# Reading the interface between a minibinder and a MarR regulator

The target is a MarR-family transcriptional regulator from Actinomycetes: MDLAYELHDLVRTLDREAERMLRPLNLTYNRYLALEIVGEHPGVSGAQLARALGITEASCSALVRRLIADGLAADLAQKGGGNVRRLHLTENGELLRGKASHALGGPFDDVVRRLGFDPLRLAQTIRSIHDELKNG

The starting design is a 73-residue minibinder: NFFFFYRSESYEEYRQDMIYNAREGIRAARERGKGDPEALERLLRELEEAPDSEEVLVRLSREFARLMRRLLR

This is the structural model for those sequences.
């Protein structure tokens, strides 16, 4: 048994559960993550968003066009500012982000509490490990 | 939390990116005659004086997002 393998398997399970919970909202996991990233980082560029999602810029451009067409995001780049997008959530985008975040956030923490762990303390521990790996 | 994956290499670089986007937001508000350009200018001043602190930058980013949603109504 290996901690890294157990975390990997847990993440795969969480991803499948997240997809199931997001389906009634007509969201894929990547669309949900895009809403979170744009919501937390107003003015984020397309290149920054692609890097954060771990997808190509072409795939990200297609995803962004769908978010804009659905009225969930807007590009506020000024005319003549080149082709660099500056992405912001609309009110509808923020409402959908909130619904999705609420649907995903509670059930996992409830499982952790039922097992006798503190979700916040575990999250802090995982964050510390992640920070060390990124910086070391 | 996604903030870790999407940060620039430093809090200073992130703060400068926010300053750029706040200036673009002010321009957009004035061009469209919408939103609250005065509140955005106050936010820009806070960003220019902000410490290199994740907590402060997250708070300012969320306030910026809220002000920009008013513009996009």
């Amino acid at each position: 048994m290996d901690l890294a393998y157990e975390l990997h398997d847990l993440v795969r399970t969480l991803d499948r559960e997240a997809e199931r919970m997001l389906r009634p909202l007509n969201l894929t996991y990547n669309r949900y993550l895009a809403l979170e990233i744009v919501g937390e980082h107003p003015g984020v560029s397309g290149a920054q968003l692609a890097r954060a999602l771990g997808i190509t810029e072409a795939s990200c451009s297609a995803l962004v066009r769908r978010l804009i067409a659905d009225g969930l995001a807007a590009d506020l780049a000024q005319k003549g500012g080149g082709n660099v997008r500056r992405l912001h959530l609309t009110e509808n985008g923020e409402l959908l982000r909130g619904k999705a975040s609420h649907a995903l956030g509670g059930p996992f923490d409830d499982v952790v509490r039922r097992l006798g762990f503190d979700p916040l303390r575990l999250a802090q521990t995982i964050r510390s490990i992640h920070d060390e790996l990124k910086n070391g | 939390n996604f903030f870790f994956f999407y940060r620039s290499e430093s809090y200073e670089e992130y703060r400068q990116d926010m300053i750029y986007n706040a200036r673009e937001g002010i321009r957009a508000a004035r061009e469209r005659g919408k939103g609250d350009p005065e509140a955005l200018e106050r936010l820009l001043r806070e960003l220019e004086e902000a410490p290199d602190s994740e907590e402060v930058l997250v708070r300012l980013s969320r306030e910026f997002a809220r002000l920009m949603r008013r513009l996009l109504r």

The site centres on the target's H41, P42 and G43 loop, with the acidic E40 just before it. Target A74, L76 and H88 offer packing surfaces, while Q78, R86, E91 and E94 add polar and charged groups. The binder meets them mainly through helices 1 and 3. Every structure and effect on binding here comes from computation, not experiment.

Each variant is made from the best design so far, and its edits carry forward only if it improves on that design.

## 1. L72F

Binder L72, in helix 3, packs against target A74 and L76. Does L72F compromise binding relative to the starting design?

Yes, predicted binding suffers severely, and the variant has no reliable placement on the target. A rigid phenyl ring may be too bulky for this small hydrophobic patch.

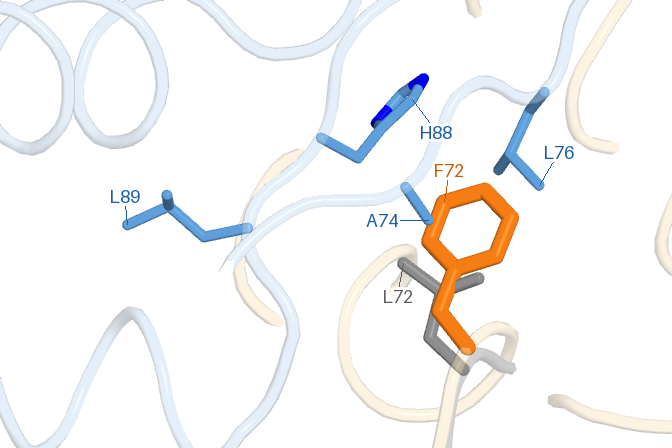
L72F is laid onto the earlier pose, with the old side chain gray, the new one orange, and target A74, L76, H88 and L89 blue. Dashes in these pictures mark polar contacts in a single prediction; the description keeps to bonds found in a majority of the models.

## 2. L72V

Valine offers target A74 and L76 a smaller side chain than the leucine that touches them. Does L72V make this a weaker binder?

Yes, it is predicted to be far weaker, again without a dependable pose. Valine probably falls short of the patch, which suggests that both length and shape matter here.

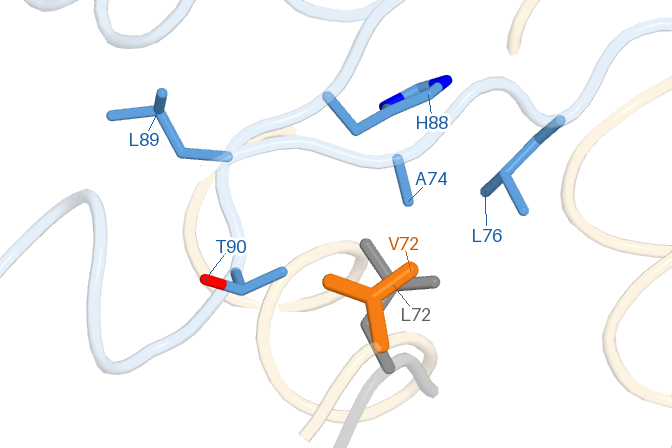
L72V is shown with target A74, L76, H88, L89 and T90.

## 3. R7Y and Y14L

Binder R7, in a loop, lies near the similarly charged target K134. Binder Y14, in helix 1, packs against and hydrogen-bonds to target H41. Is the version with R7Y and Y14L a better binder?

Yes, it is predicted to be better, and both edits carry forward. The pose shifts: Y7 rests against target H41 and Q48, while L14 only grazes H41. Binder R69 gains a salt bridge to target E91, binder R62 loses one to target E40, and binder R73 stops packing against E91. Relieved repulsion and new aromatic packing could explain the gain, but neither edit is tested alone.

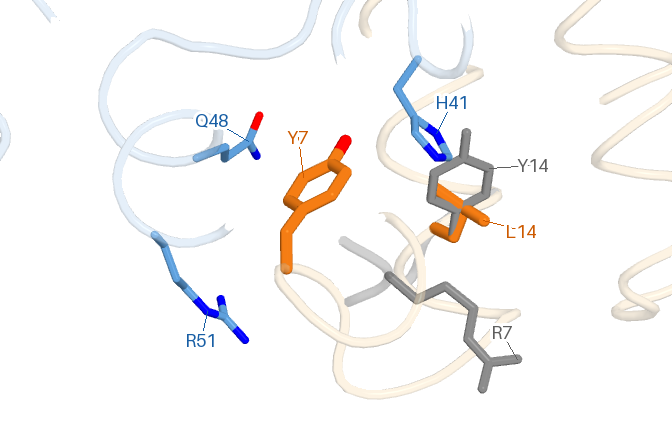
R7Y and Y14L appear with target H41, Q48 and R51, with the old binder laid onto the new pose.

## 4. Y6I and F64W

The binder's loop residue Y6 touches target A52, and its F64, in helix 3, sits against target P42 and H88. Is the variant with Y6I and F64W a stronger binder?

No, it is predicted to be much weaker, and no convincing complex forms. Tryptophan may crowd the space that phenylalanine fills, although losing the Y6 ring could also matter.

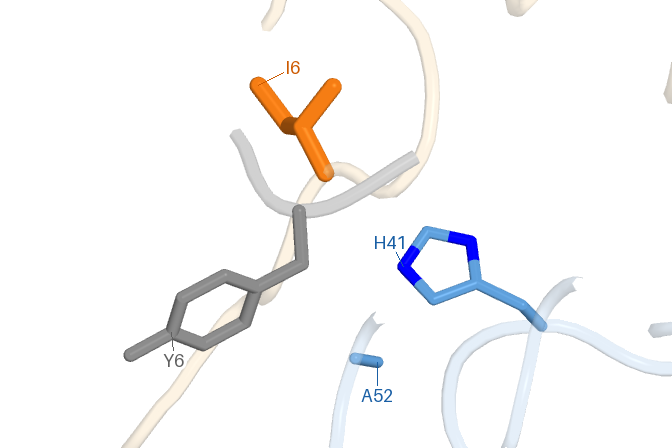
Y6I is laid onto the earlier pose beside target H41 and A52.

## 5. L14Q and A65L

Binder L14 brushes target H41, while binder A65, in helix 3, packs against target P42. How do L14Q and A65L affect recognition of the target?

Predicted recognition suffers badly, leaving the binder's position uncertain. Leucine may hold the helix away from a proline that alanine approaches closely, but the polar glutamine could share the blame.

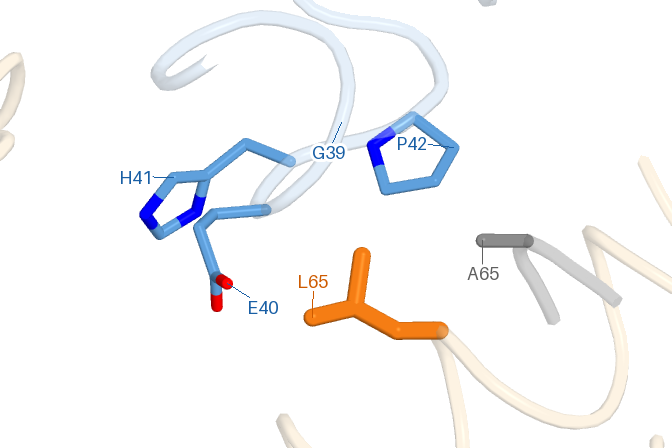
A65L is shown with target G39, E40, H41 and P42.

## 6. D17H and N21S

In binder helix 1, D17 lightly touches target Q48, and N21 lies against target G43. Would you expect D17H and N21S to help the binder engage?

No, they should hinder it greatly, and the model finds no trustworthy pose. Glycine leaves the target's backbone accessible, and serine may be too short to meet it. The histidine's effect cannot be separated out.

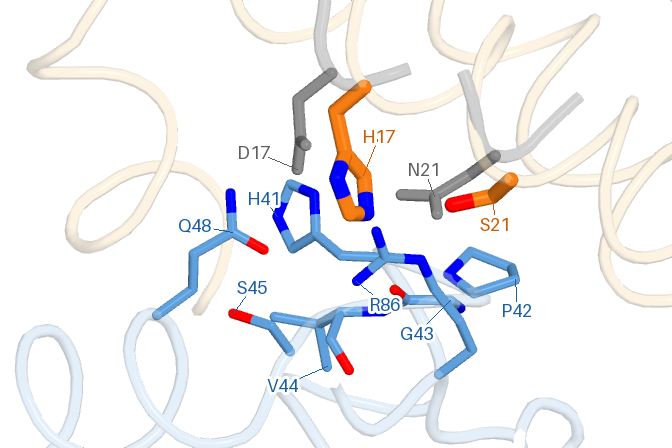
D17H and N21S appear with the target's H41 to S45 stretch, Q48 and R86.

## 7. E54Y and F64I

In binder helix 3, E54 forms a salt bridge with target R127, and F64 contacts target P42 and H88. Do E54Y and F64I compromise binding relative to the best design so far?

Yes, predicted binding weakens. Y54 packs against R127 without the charge pairing, and I64 finds no lasting contact. The pose shifts, bringing new links that include binder Y11 to target D131 and binder E13 to target R51. However, binder S61 loses its hydrogen bond to target E40's backbone, and binder M68 trades target H88 for P42. The losses seem to outweigh the gains.

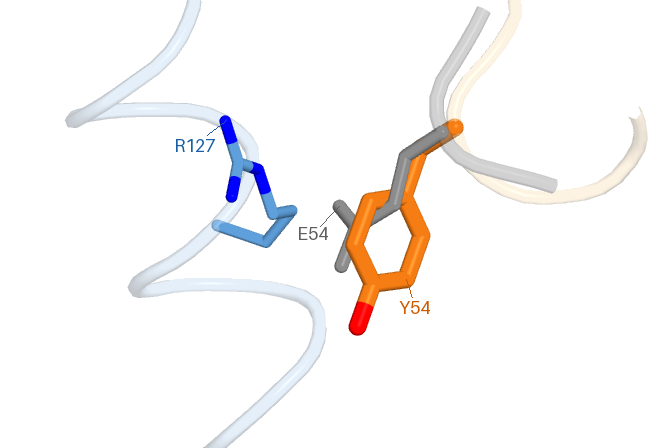
E54Y appears beside target R127, with the old binder laid onto the new pose.

## 8. R27S and F64Y

Binder R27, in helix 1, packs against and hydrogen-bonds to target Q78, while binder F64 rests on target P42 and H88. Do R27S and F64Y make this a weaker binder?

Yes, it is predicted to be weaker. Both new residues keep their packing partners, but the hydrogen bond to Q78 disappears. Binder E31 now touches target K79, while binder R69 loses its bridge to target E91 and its packing against target E94. Either the missing arginine or the added hydroxyl could be responsible.

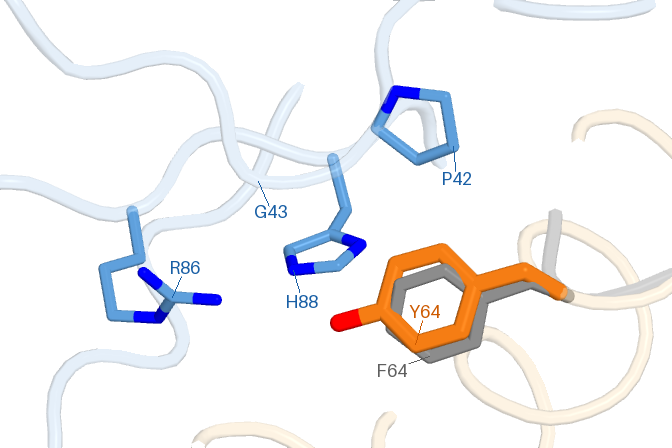
F64Y is shown with target P42, G43, R86 and H88.

## 9. R27E

This edit reverses the charge of binder R27, the hydrogen-bond partner of target Q78. Is the R27E version a better binder than the best design so far?

No, it is predicted to be far poorer. E27 still touches Q78 but makes no hydrogen bond, and binder R69 loses its bridge to target E91. New contacts from binder F3 to target H41 and binder Y6 to target I37 do not compensate. Negative charge may be unwelcome near the target's K79.

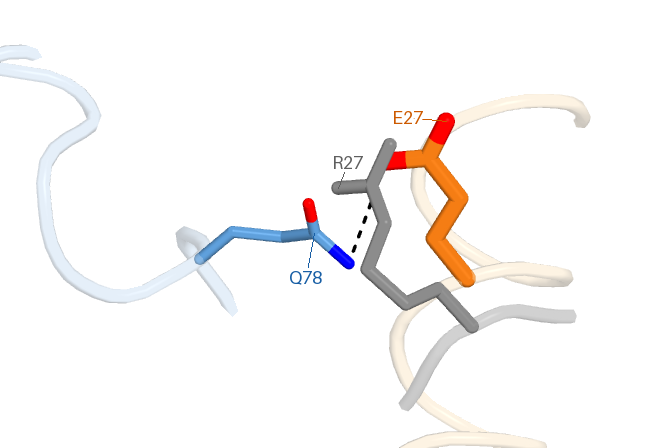
R27E is shown beside target Q78.

## 10. F2M and N21H

The binder's loop residue F2 has no consistent partner, whereas its N21 packs against target G43. Is the variant with F2M and N21H a stronger binder?

No, computed binding is much weaker, with no well-defined pose. Since F2 contributes little contact, the likelier cause is a histidine ring that fits the target loop poorly.

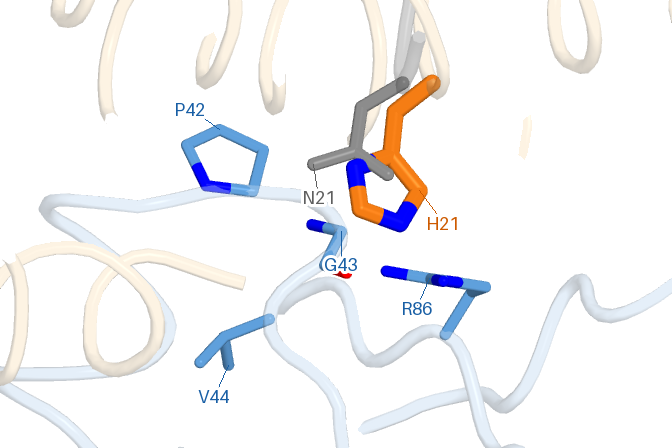
N21H is laid onto the earlier pose beside target P42, G43, V44 and R86.

## 11. R27K

Lysine keeps the charge of binder R27, which packs against and hydrogen-bonds to target Q78. What does R27K do to recognition?

Predicted recognition looks essentially the same, so arginine stays. K27 only skims Q78, and binder F2 picks up target Y32 and E36. Taken with the serine and glutamate variants, this suggests that positive charge matters more here than the hydrogen bond.

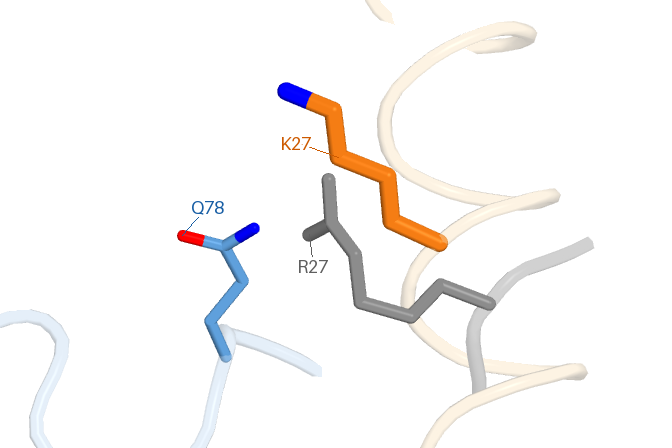
R27K is shown beside target Q78.

## 12. D17Q and N21Y

Binder D17 just reaches target Q48, and binder N21 sits against target G43. Would you expect D17Q and N21Y to help engagement?

No, they should hinder it severely, and the binder cannot be placed with confidence. Tyrosine may be too large this close to the target's backbone, though removing the charge of D17 may contribute.

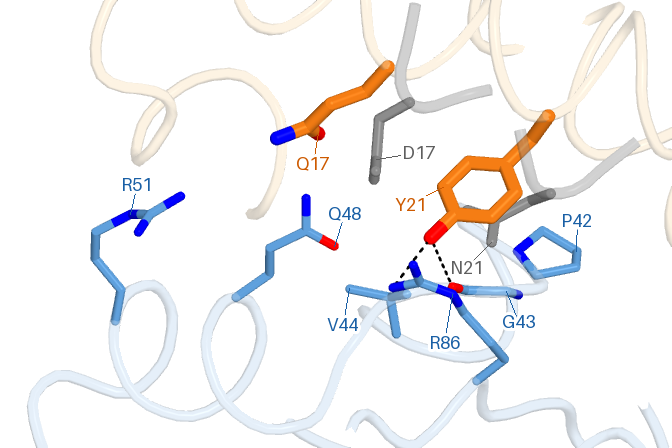
N21Y and D17Q appear with target P42, G43, V44, Q48, R51 and R86.

## 13. E9D and N21T

Binder E9, in a loop, makes no persistent target contact, while binder N21 touches target G43. Do E9D and N21T compromise binding?

Yes, predicted binding falls sharply, and no reliable arrangement emerges. Threonine is close to asparagine in size but branches near the backbone and lacks the amide. If N21T is the cause, being small and polar is not enough here.

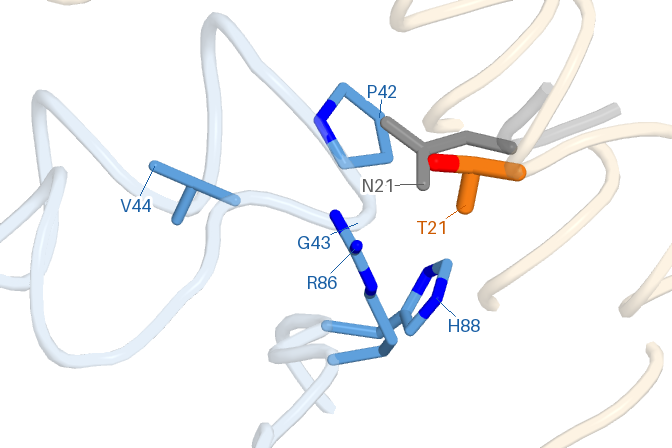
N21T is laid onto the earlier pose beside target P42, G43, V44, R86 and H88.

## 14. Y20E

Binder Y20, in helix 1, leans against target R86. Does Y20E make this a weaker binder?

No, it is predicted to be a stronger one, and the edit carries forward. E20 forms a salt bridge with R86, which also gains a hydrogen bond from binder N21. Binder R62 regains its bridge to target E40 and binder F2 touches target E36, although binder R69 loses its bridge to target E91. A complementary charge appears to suit R86 better than an aromatic ring does.

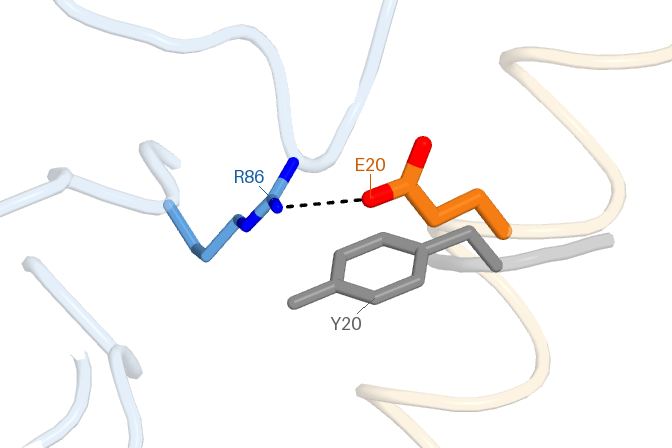
Y20E is shown beside target R86.

## 15. Y6L and N21M

Binder Y6 now packs against target I37 and A52. Binder N21 touches target G43 and hydrogen-bonds to the target's R86 and P42 backbone. Is the version with Y6L and N21M a better binder?

No, it is predicted to be far poorer, and its pose is unresolved. Methionine cannot reproduce the amide's hydrogen bonds, a plausible cause, though leucine may also pack less well than Y6.

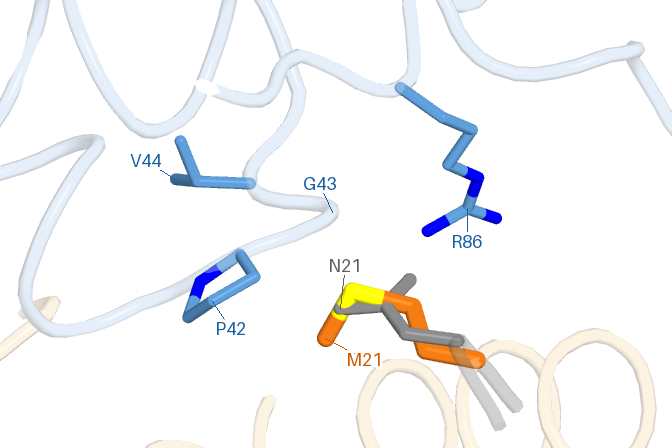
N21M is shown with target P42, G43, V44 and R86.

## 16. A65W

Binder A65 sets its methyl group against target P42. Is the A65W variant a stronger binder?

No, modelled binding is far weaker, with no credible docking position. Tryptophan probably has no room against the target loop. This single edit supports the crowding suspected with A65L.

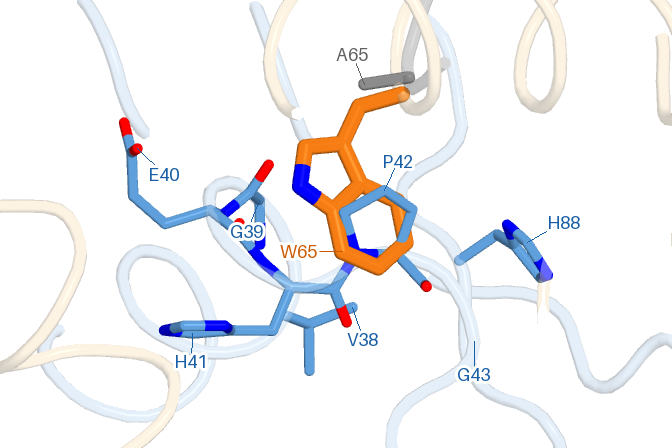
A65W is laid onto the earlier pose beside the target's V38 to G43 stretch and H88.

## 17. L57Y

Binder L57, in helix 3, has no sustained contact with the target. How does L57Y affect recognition?

Predicted recognition improves, and the edit carries forward. Y57 packs against target H41 and hydrogen-bonds to it, probably because tyrosine supplies reach and a polar tip that leucine lacks. Binder F4 now meets target E40 and H41, and binder F5 meets target L33. Meanwhile, binder F2 leaves target L33 and E36, and binder R62 loses its bridge to target E40.

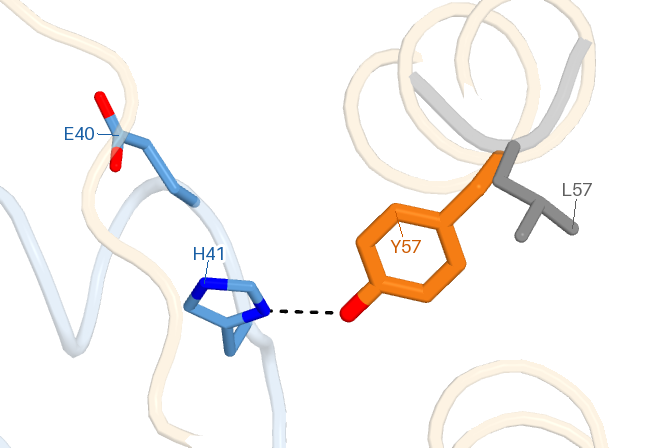
L57Y is shown with target E40 and H41.

## 18. E20K and F64L

Binder E20 forms a salt bridge with target R86, and binder F64 packs against target P42 and H88. Would you expect E20K and F64L to help engagement?

No, they should hinder it greatly, and the model settles on no clear complex. Lysine probably repels R86, while leucine gives up the flat aromatic surface. Either could account for the loss.

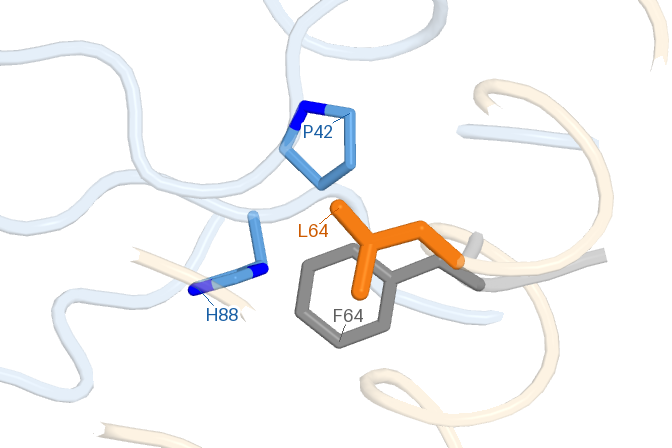
F64L is shown with target P42 and H88.

## 19. R73N

R73, at the binder's C-terminus, forms a salt bridge with target E91. Does R73N compromise binding relative to the best design so far?

Yes, predicted binding weakens. N73 touches E91 but cannot pair with its charge. Binder R69 takes up a bridge to E91, apparently without making up for the missing arginine at this acidic patch.

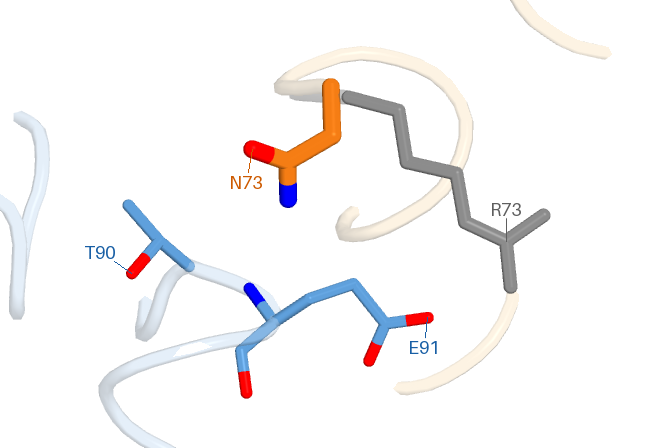
R73N is shown with target T90 and E91.

## What this target wants from a binder

The best design overall carries R7Y, Y14L, Y20E and L57Y, and is predicted to bind far better than the start, with a confidently modelled interface.

Its sequence is: NFFFFYYSESYEELRQDMIENAREGIRAARERGKGDPEALERLLRELEEAPDSEEVYVRLSREFARLMRRLLR

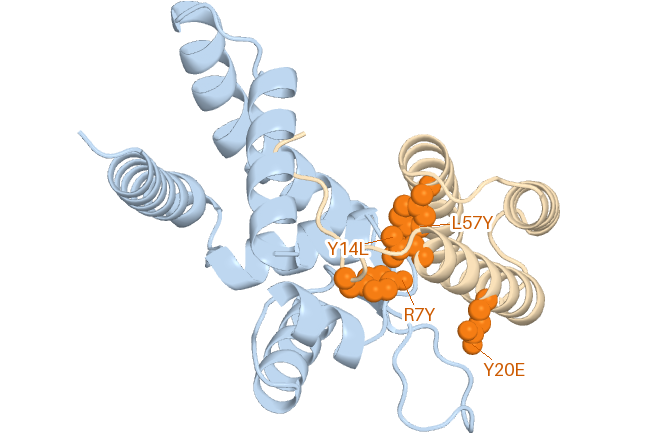
The final complex shows the target in pale blue and the binder in pale orange, with side chains that differ from the start as orange spheres.

The predictions favor aromatic side chains around target H41. Binder F4, Y6, Y7 and Y57 all pack there, with hydrogen bonds from Y57 and the backbone of binder F5.

They also favor matched charges: glutamate at binder position 20 for target R86, arginine at 73 for target E91, and arginine or lysine at 27, near target Q78. Binder E54 and R69 add salt bridges to target R127 and E94, though neither is tested alone.

Elsewhere they favor a precise fit, with leucine at binder position 72 against target A74 and L76, and a small alanine at 65 against target P42. Binder F64 seems best suited to target P42 and H88, and the amide of binder N21 to the target's loop backbone and R86. Every variant that changes either fares worse, although each carries a second edit.

The predictions argue against bulk at binder position 65, resizing L72, an acid at 27 and removing the charge at 73. More tentatively, they argue against replacing N21 or F64, or placing a positive charge opposite target R86.